# Shaping a nanobody against sulfhydryl oxidase 347L

The starting design is a 118-residue nanobody that sits against a mostly helical face of its target, the putative FAD-linked sulfhydryl oxidase 347L from Iridoviridae. All structures and binding changes here are computed predictions, not measurements.

Target sequence: MTDIDPHIWGPSFWSTYHLYASSYPIHPTPIIMDAARSFVKTIPFTLPCSSCTDHAFAYIKNIQKQDPDLISIVSSKMLFEKFFIDFHNSVNYRLGKPLLPESVARKKWRF

Starting nanobody: QVKLEESGGGLVQAGGSLRLSCAASGSLNSSYWTGWFRQAPGKEREFVADINWDGDETYYADSVKGRFTIYRDNYKNTVYLQMNSLKPEDTAVYYCNAFNISTYEKYWGQGTQVTVSS

Co-folded model of the target and the binder:
Amino acid sequence: MTDIDPHIWGPSFWSTYHLYASSYPIHPTPIIMDAARSFVKTIPFTLPCSSCTDHAFAYIKNIQKQDPDLISIVSSKMLFEKFFIDFHNSVNYRLGKPLLPESVARKKWRF
Amino acid sequence: QVKLEESGGGLVQAGGSLRLSCAASGSLNSSYWTGWFRQAPGKEREFVADINWDGDETYYADSVKGRFTIYRDNYKNTVYLQMNSLKPEDTAVYYCNAFNISTYEKYWGQGTQVTVSS
């Protein structure tokens, strides 16, 4: 098995994602939206865990079916935050970990 | 409200097959992923497989990949788990689950016993 234990990298990756969303503009420019779109699309391919890759890939593809350009995710700070909270909770759900309600999660990373 | 009812469990010899069904009463929508968890005696409940609303995205636990297939029929409001090449370690109570990825609302069935004898 060549995968890296998610316990090692997971907290750092989640902190990166949530802080990125927390710093995202309320009204992003097209360039900022393009960067965010690219970031989201590449997440599955950067994870050092094959099952984590499979989960992230399926999760994002499901959204792209109705929103290929991820407009519902990258168009505002509030939407970008919600995407990462929902994604994080989808992982926690499958692992049997506690879920963090949206309002609590937003406060946790608010600056 | 959604209620989930599992069926199709039973006793089967190793190498055999079973198909579980999970019928939903009530309305699910496109935000729900529906699937299966299982719990063997003395162990924690573990994820088995789930499927999105459209039926074209699936995800499997490593322990069942290549042996189990999940699929759905939205006209019947039913999700199926085809279990092939069953092993004694697949013995567990299998629970259907529906999870709303947007609101985190979840529903559980009562469970159906699968027993695989050697």

Residues are numbered sequentially along each chain, not by an antibody scheme. Of the binder's three binding loops, CDR1 and CDR2 meet the target between Ser51 and Lys65, and CDR2 also reaches its Arg94. CDR3 lies mainly along the target's stretch from Lys82 to Leu99. The binder's framework joins in, with Phe37 against target Tyr93, Phe47 against target Arg94, and Lys65 in a salt bridge with target Asp54.

## Round 1: Ser102Trp

Binder Ser102, in CDR3, hydrogen-bonds to target Lys82 through its backbone. Ser102Trp registers as probably making no difference to predicted affinity, and serine stays.

The tryptophan keeps that bond and reaches target Ile63. However, binder Ile101 loses touch with target Tyr59, and binder Tyr104 loses its bond to the backbone of target Asp86. Gains and losses may cancel.

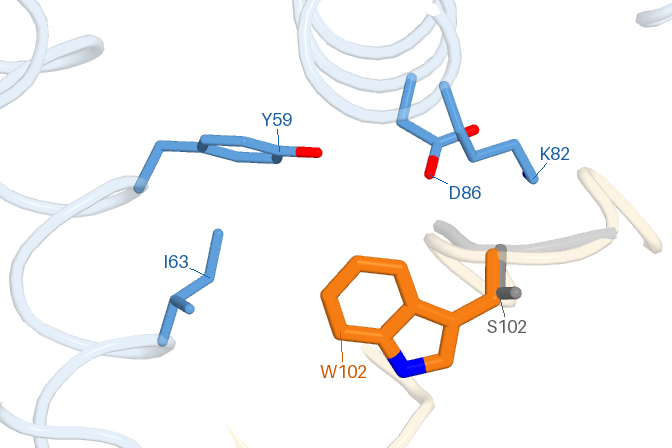
Ser102Trp near target Tyr59, Ile63, Lys82 and Asp86, with the old side chain gray, the new one orange and target residues blue. These views use one predicted model apiece and draw its polar contacts as dashes; the text follows the consensus of the predictions, so the two can differ.

## Round 2: Tyr104Thr

Binder Tyr104, also in CDR3, hydrogen-bonds to target Asp86 and Asn89 and rests against both, as well as Leu99. With threonine in its place, predicted affinity falls sharply, and the replacement is dropped.

The variant has no reliably modelled position on the target. Threonine offers a hydroxyl group, but is probably too short to span the surface the ring covers.

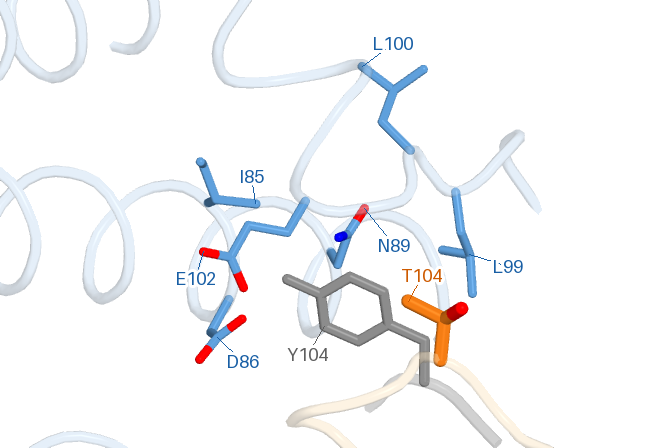
Tyr104Thr with target Asp86, Asn89, Leu99 and their neighbors.

## Round 3: Tyr104Leu

Leucine now replaces the same binder tyrosine, beside target Asp86, Asn89 and Leu99. The variant's predicted affinity appears far lower than that of the best design so far, so tyrosine remains.

Again the placement is uncertain. Leucine is hydrophobic, but has neither a flat ring nor a hydrogen-bonding side chain. Together, the two replacements suggest that this site needs both reach and polarity.

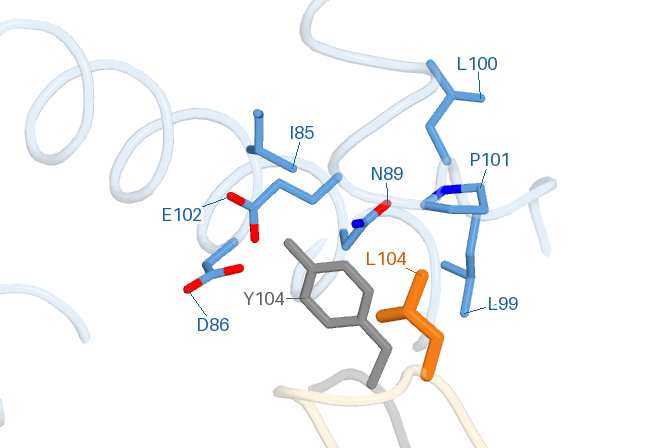
Tyr104Leu amid target residues including Ile85, Asp86, Asn89 and Leu99.

## Round 4: Ser30Arg

Binder Ser30, in CDR1, makes no consistent contact with the target. The computed verdict on Ser30Arg is that it stabilizes binding, and the variant becomes the best design so far.

The arginine lies against target Gln66, although binder Tyr104 gives up its bond to the backbone of target Asp86. A long side chain with a polar tip plausibly extends the interface to an edge that serine cannot reach.

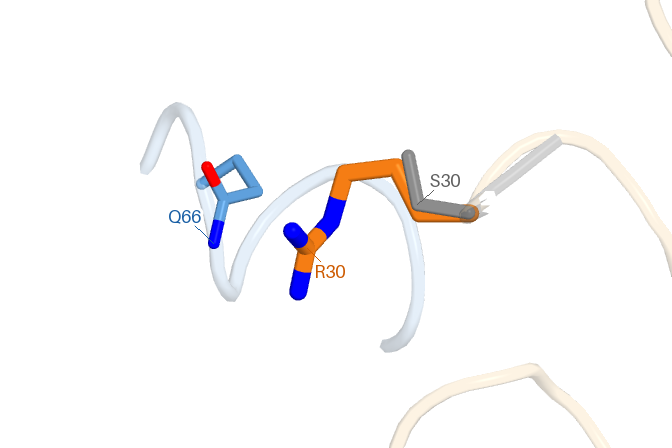
Ser30Arg beside target Gln66.

## Round 5: Asn52Thr

Binder Asn52, in CDR2, touches target Asn62 and hydrogen-bonds to it. The change to threonine is predicted to hurt binding and is not kept.

Threonine still touches Asn62, but the hydrogen bond is gone. Binder Trp33 gains contacts with target Tyr59 and Arg94, apparently without making up the loss. Asparagine's longer amide side chain probably meets its partner at a better distance and angle.

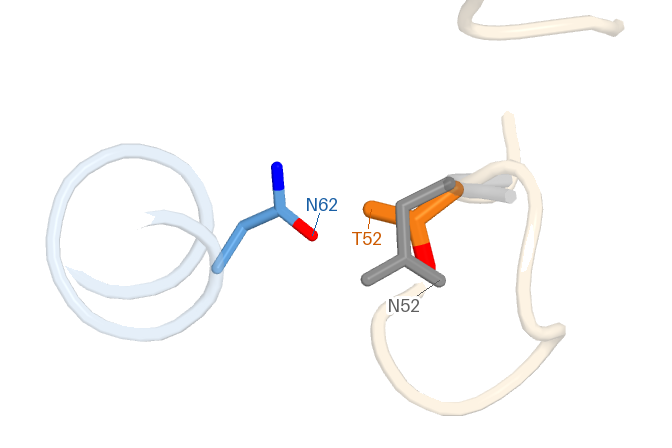
Asn52Thr beside target Asn62.

## Round 6: Asp50Phe and Phe99Met

Binder Asp50, in CDR2, forms a salt bridge with target Arg94, while binder Phe99, in CDR3, nestles against target Tyr93 and Leu99. With phenylalanine at 50 and methionine at 99, predicted affinity decreases greatly, and both replacements are discarded.

No dependable complex emerges. One replacement removes a charge partner and the other trades a rigid ring for a flexible chain. Either could be responsible, since they arrive together.

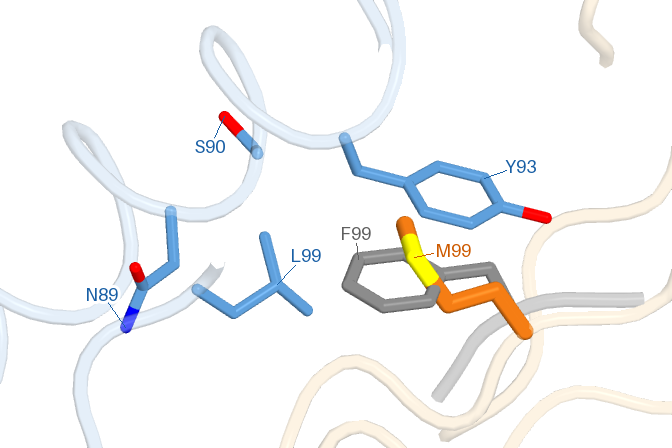
Phe99Met, laid onto the earlier design's pose, with target Asn89, Ser90, Tyr93 and Leu99.

## Round 7: Trp33Leu and Ile101His

Binder Trp33, in CDR1, covers target Ala58 and Asn62, and binder Ile101, in CDR3, leans on target Tyr59. Replacing them with leucine and histidine signals a possible large loss of predicted affinity, and neither is kept.

The leucine only grazes target Arg94, and the histidine only brushes target Asp86. Both positions lose their hold on the same target helix, which likely explains the result, though their shares cannot be separated.

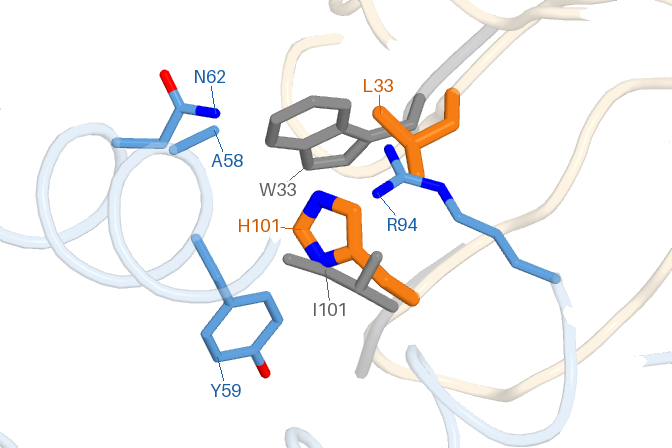
Trp33Leu and Ile101His with target Ala58, Tyr59, Asn62 and Arg94.

## Round 8: Tyr59Lys

Binder Tyr59, in CDR2, hydrogen-bonds to the backbone of target Ser51 and fits against that residue, Asp54, His55 and Arg94. When lysine goes in, predicted affinity drops steeply, so tyrosine is retained.

The variant cannot be placed with confidence. Lysine might in principle pair with target Asp54, but it lacks the broad ring and would bring positive charge near target Arg94.

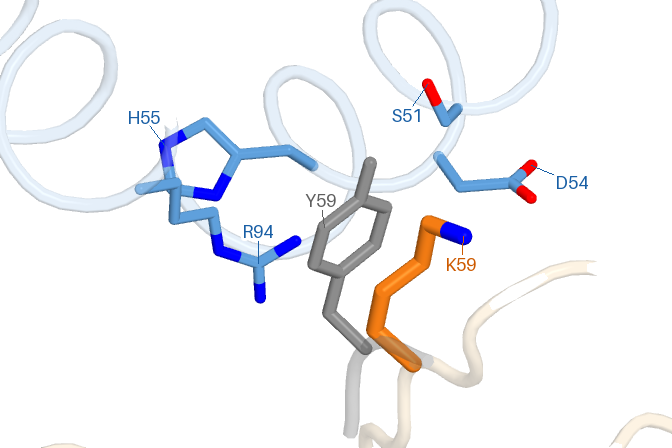
Tyr59Lys with target Ser51, Asp54, His55 and Arg94.

## Round 9: Thr58Lys

Binder Thr58, in CDR2, makes only glancing contact with target Ala58. Predicted affinity for the lysine variant seems about the same as for the best design so far, which keeps its threonine.

Lysine's contact with Ala58 is just as marginal. This side chain probably points away from the interface, where its length and charge matter little.

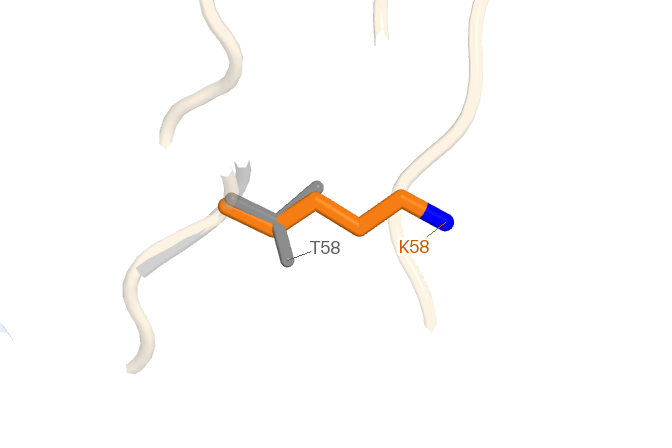
Thr58Lys, with no target residue close enough to be drawn.

## Round 10: Tyr104Asp

Binder Tyr104 still hydrogen-bonds to target Asp86 and Asn89 and touches Leu99. Aspartate here is judged strongly destabilizing for modelled binding and is set aside.

No trustworthy arrangement is found. Repulsion from target Asp86 may contribute, but uncharged threonine and leucine also fare badly. The shared explanation is more likely the loss of a long aromatic side chain tipped with a hydroxyl.

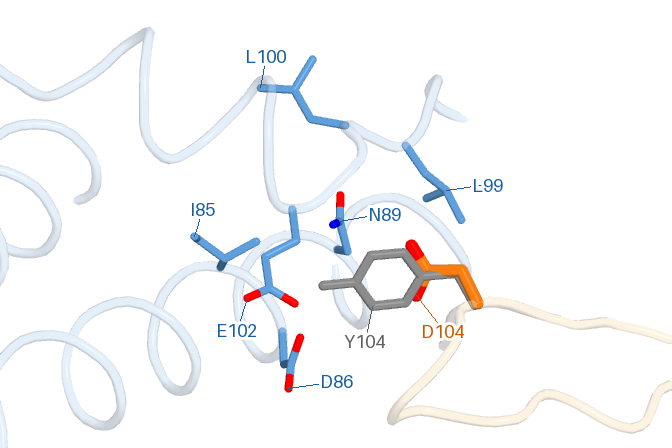
Tyr104Asp, laid onto the earlier design's pose, near target Asp86, Asn89 and Leu99.

## Round 11: Arg30Lys and Glu57Lys

Binder Arg30 touches target Gln66. Binder Glu57, in CDR2, lies against target Ala58 and Lys61 and forms a salt bridge with the latter. Changing both to lysine is predicted to hurt binding badly, and the pair is rejected.

The variant's position on the target is unresolved. Arg30Lys conserves charge, whereas Glu57Lys would set a positive group beside target Lys61. That repulsion is a reasonable suspect, but this round does not isolate it.

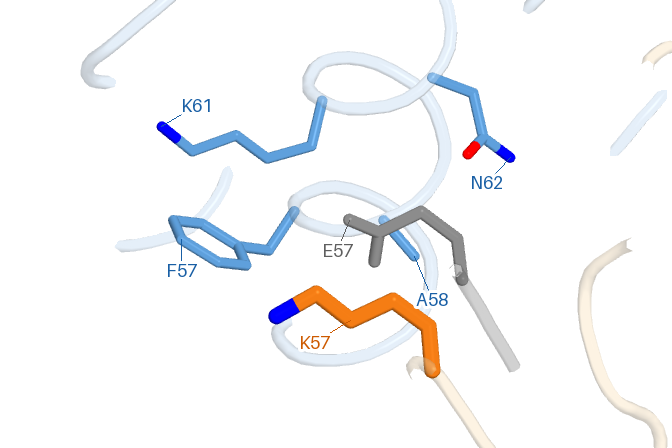
Glu57Lys with target Phe57, Ala58, Lys61 and Asn62.

## Round 12: Phe99Tyr and Ser102Arg

Binder Phe99 rests against target Tyr93 and Leu99, and the backbone of binder Ser102 bonds to target Lys82. With tyrosine at 99 and arginine at 102, predicted affinity increases, and both replacements enter the best design so far.

Tyrosine preserves the ring's contacts and adds target Ser90. Arginine keeps the backbone bond. Meanwhile, binder Tyr104 loses its hydrogen bond to target Asn89 and its contact with target Leu99. These contacts do not clearly explain the gain, and neither replacement can be credited alone.

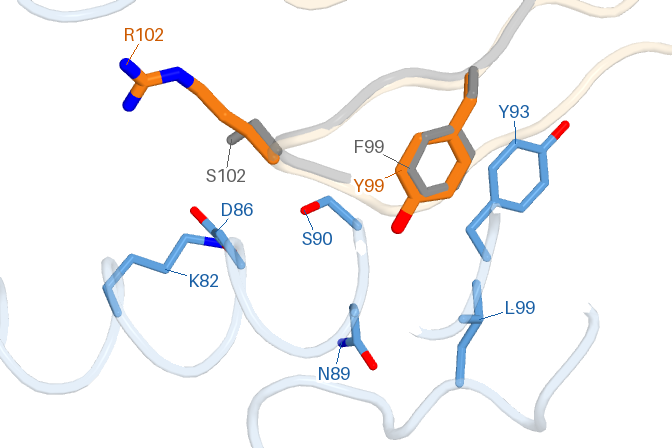
Phe99Tyr and Ser102Arg with target Lys82, Asp86, Asn89, Ser90, Tyr93 and Leu99.

## Round 13: Trp33Arg

Binder Trp33 lies across target Ala58 and Asn62. Trp33Arg is flagged for a likely severe loss of predicted affinity, and tryptophan stays.

The arginine ends up close to the like charge of target Arg94. Binder Asn52 no longer rests against target Asn62, nor binder Asp54 and Asp56 against target Lys65, although binder Tyr104 gains contacts with target Lys82 and Ile85. Since the variant carrying leucine here also suffers, losing the broad ring probably matters in addition to any repulsion.

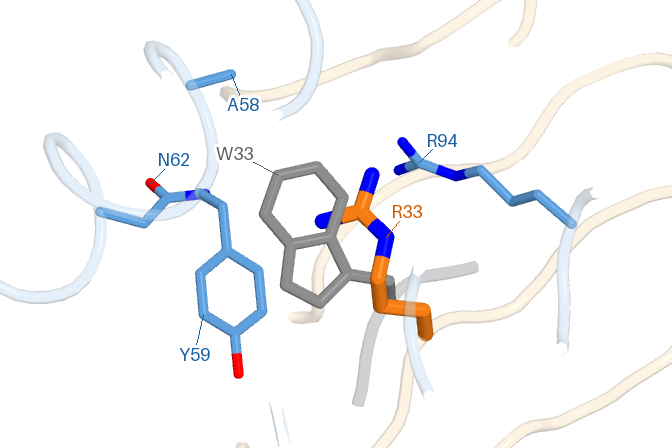
Trp33Arg with target Ala58, Tyr59, Asn62 and Arg94.

## Round 14: Asn97Leu

Binder Asn97, at the base of CDR3, touches target Tyr93 and hydrogen-bonds to it. Putting leucine here lowers predicted affinity greatly, so asparagine remains.

Leucine keeps the contact but cannot make the bond. Farther away, binder Trp33, Asp56 and Glu57 lose close contact with target Ala58, Lys65 and Lys61, respectively. The hydrogen bond may therefore help set the angle at which the whole nanobody sits.

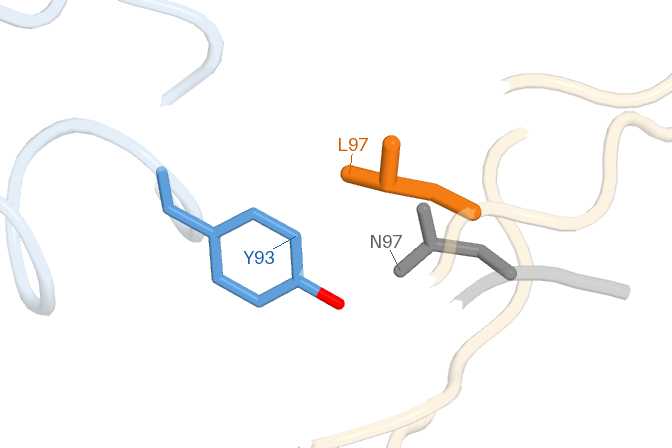
Asn97Leu beside target Tyr93.

## Round 15: Tyr99Arg

Binder Tyr99 sits against target Ser90, Tyr93 and Leu99. The arginine variant appears to have much lower predicted affinity than the best design so far and is not carried forward.

Its modelled placement is unreliable. Phenylalanine and tyrosine both fit here, while the arginine and methionine variants fare poorly, the latter with a second replacement. This largely hydrophobic patch seems to prefer an aromatic ring.

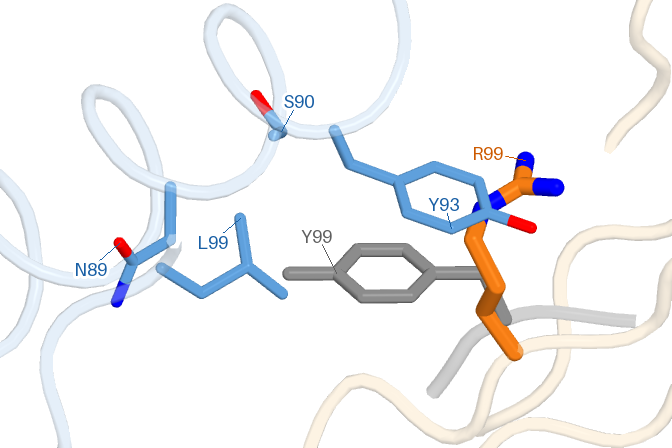
Tyr99Arg, laid onto the earlier design's pose, with target Asn89, Ser90, Tyr93 and Leu99.

## Round 16: Glu57Ile

Binder Glu57 now touches target Ala58, Lys61 and Asn62, retaining its salt bridge with Lys61. Glu57Ile is computed to stabilize binding and joins the best design so far.

Isoleucine contacts the same residues and also target Lys65. The salt bridge disappears, as does the close fit of binder Asn52 against target Asn62 and of binder Tyr99 against target Ser90. Exposed salt bridges often contribute little, and covering alanine and the hydrocarbon stems of the lysines may be worth more. If lysine at 57 caused the decline in round 11, its positive charge is thus a likelier reason than the missing bridge.

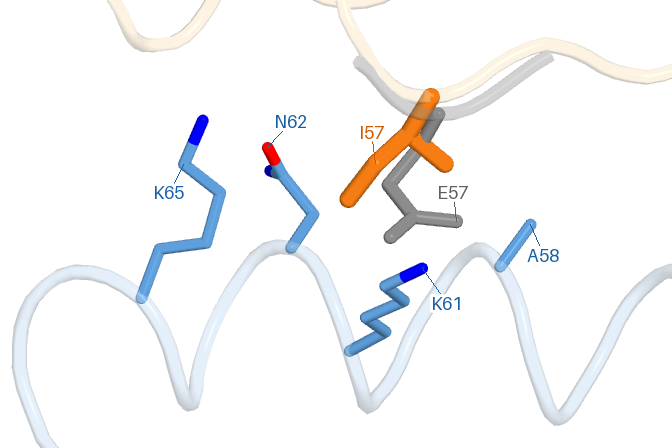
Glu57Ile with target Ala58, Lys61, Asn62 and Lys65.

## Round 17: Asp50Thr and Asn97Trp

Binder Asp50 pairs with target Arg94, and binder Asn97 hydrogen-bonds to the adjacent target Tyr93. Changing them to threonine and tryptophan is expected to hurt binding severely, and neither is adopted.

No convincing complex is modelled. Threonine cannot form the salt bridge, and tryptophan may crowd the space asparagine fills. Round 14 suggests that replacing Asn97 could be enough, so the cost of losing Asp50 remains unknown.

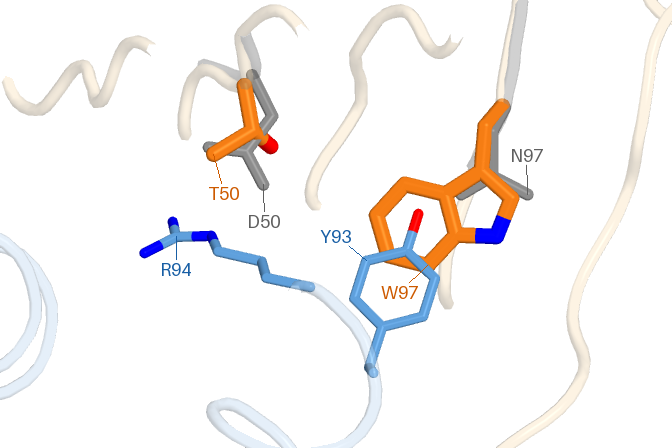
Asp50Thr and Asn97Trp, laid onto the earlier design's pose, with target Tyr93 and Arg94.

## What the target wants

The best design overall carries Ser30Arg, Glu57Ile, Phe99Tyr and Ser102Arg. It is predicted to bind far better than the starting design, through a confidently modelled interface.

Final nanobody: QVKLEESGGGLVQAGGSLRLSCAASGSLNRSYWTGWFRQAPGKEREFVADINWDGDITYYADSVKGRFTIYRDNYKNTVYLQMNSLKPEDTAVYYCNAYNIRTYEKYWGQGTQVTVSS

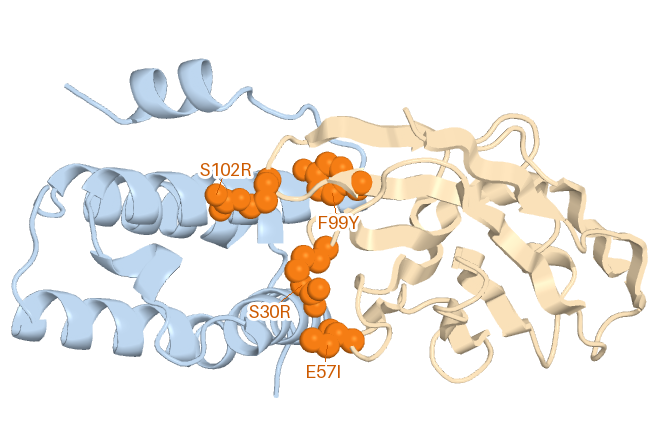
The final complex, with the target pale blue, the binder pale orange and side chains that differ from the start as orange spheres.

The predictions favor an aromatic core in the binder: tryptophan at 33 over target Ala58 and Asn62, tyrosine at 59 beside target His55 and Arg94, a ring at 99 against target Tyr93 and Leu99, and tyrosine at 104 by target Asp86 and Asn89. They also favor asparagines at binder positions 52 and 97, hydrogen-bonded to target Asn62 and Tyr93. Binder Asp50 and Ile101 are prudent to keep, though each is only ever replaced alongside another residue. Binder Asp54 and Asp56, which pair with target Lys65, are untested.

Room for improvement appears at the edges. The predictions favor arginine at binder position 30, reaching target Gln66, and hydrophobic isoleucine at 57, lying along target Lys61 and Lys65. Binder position 58 tolerates lysine, and 102 accepts large side chains. In the final model, binder Arg102 forms a salt bridge with target Asp86, despite sitting near the like charge of target Lys82.

The changes to avoid, on these predictions, are exchanging the core rings for smaller or charged side chains, removing the asparagines' hydrogen bonds, and placing positive charge at binder positions 33, 59 or probably 57, where it would face target Arg94 or Lys61.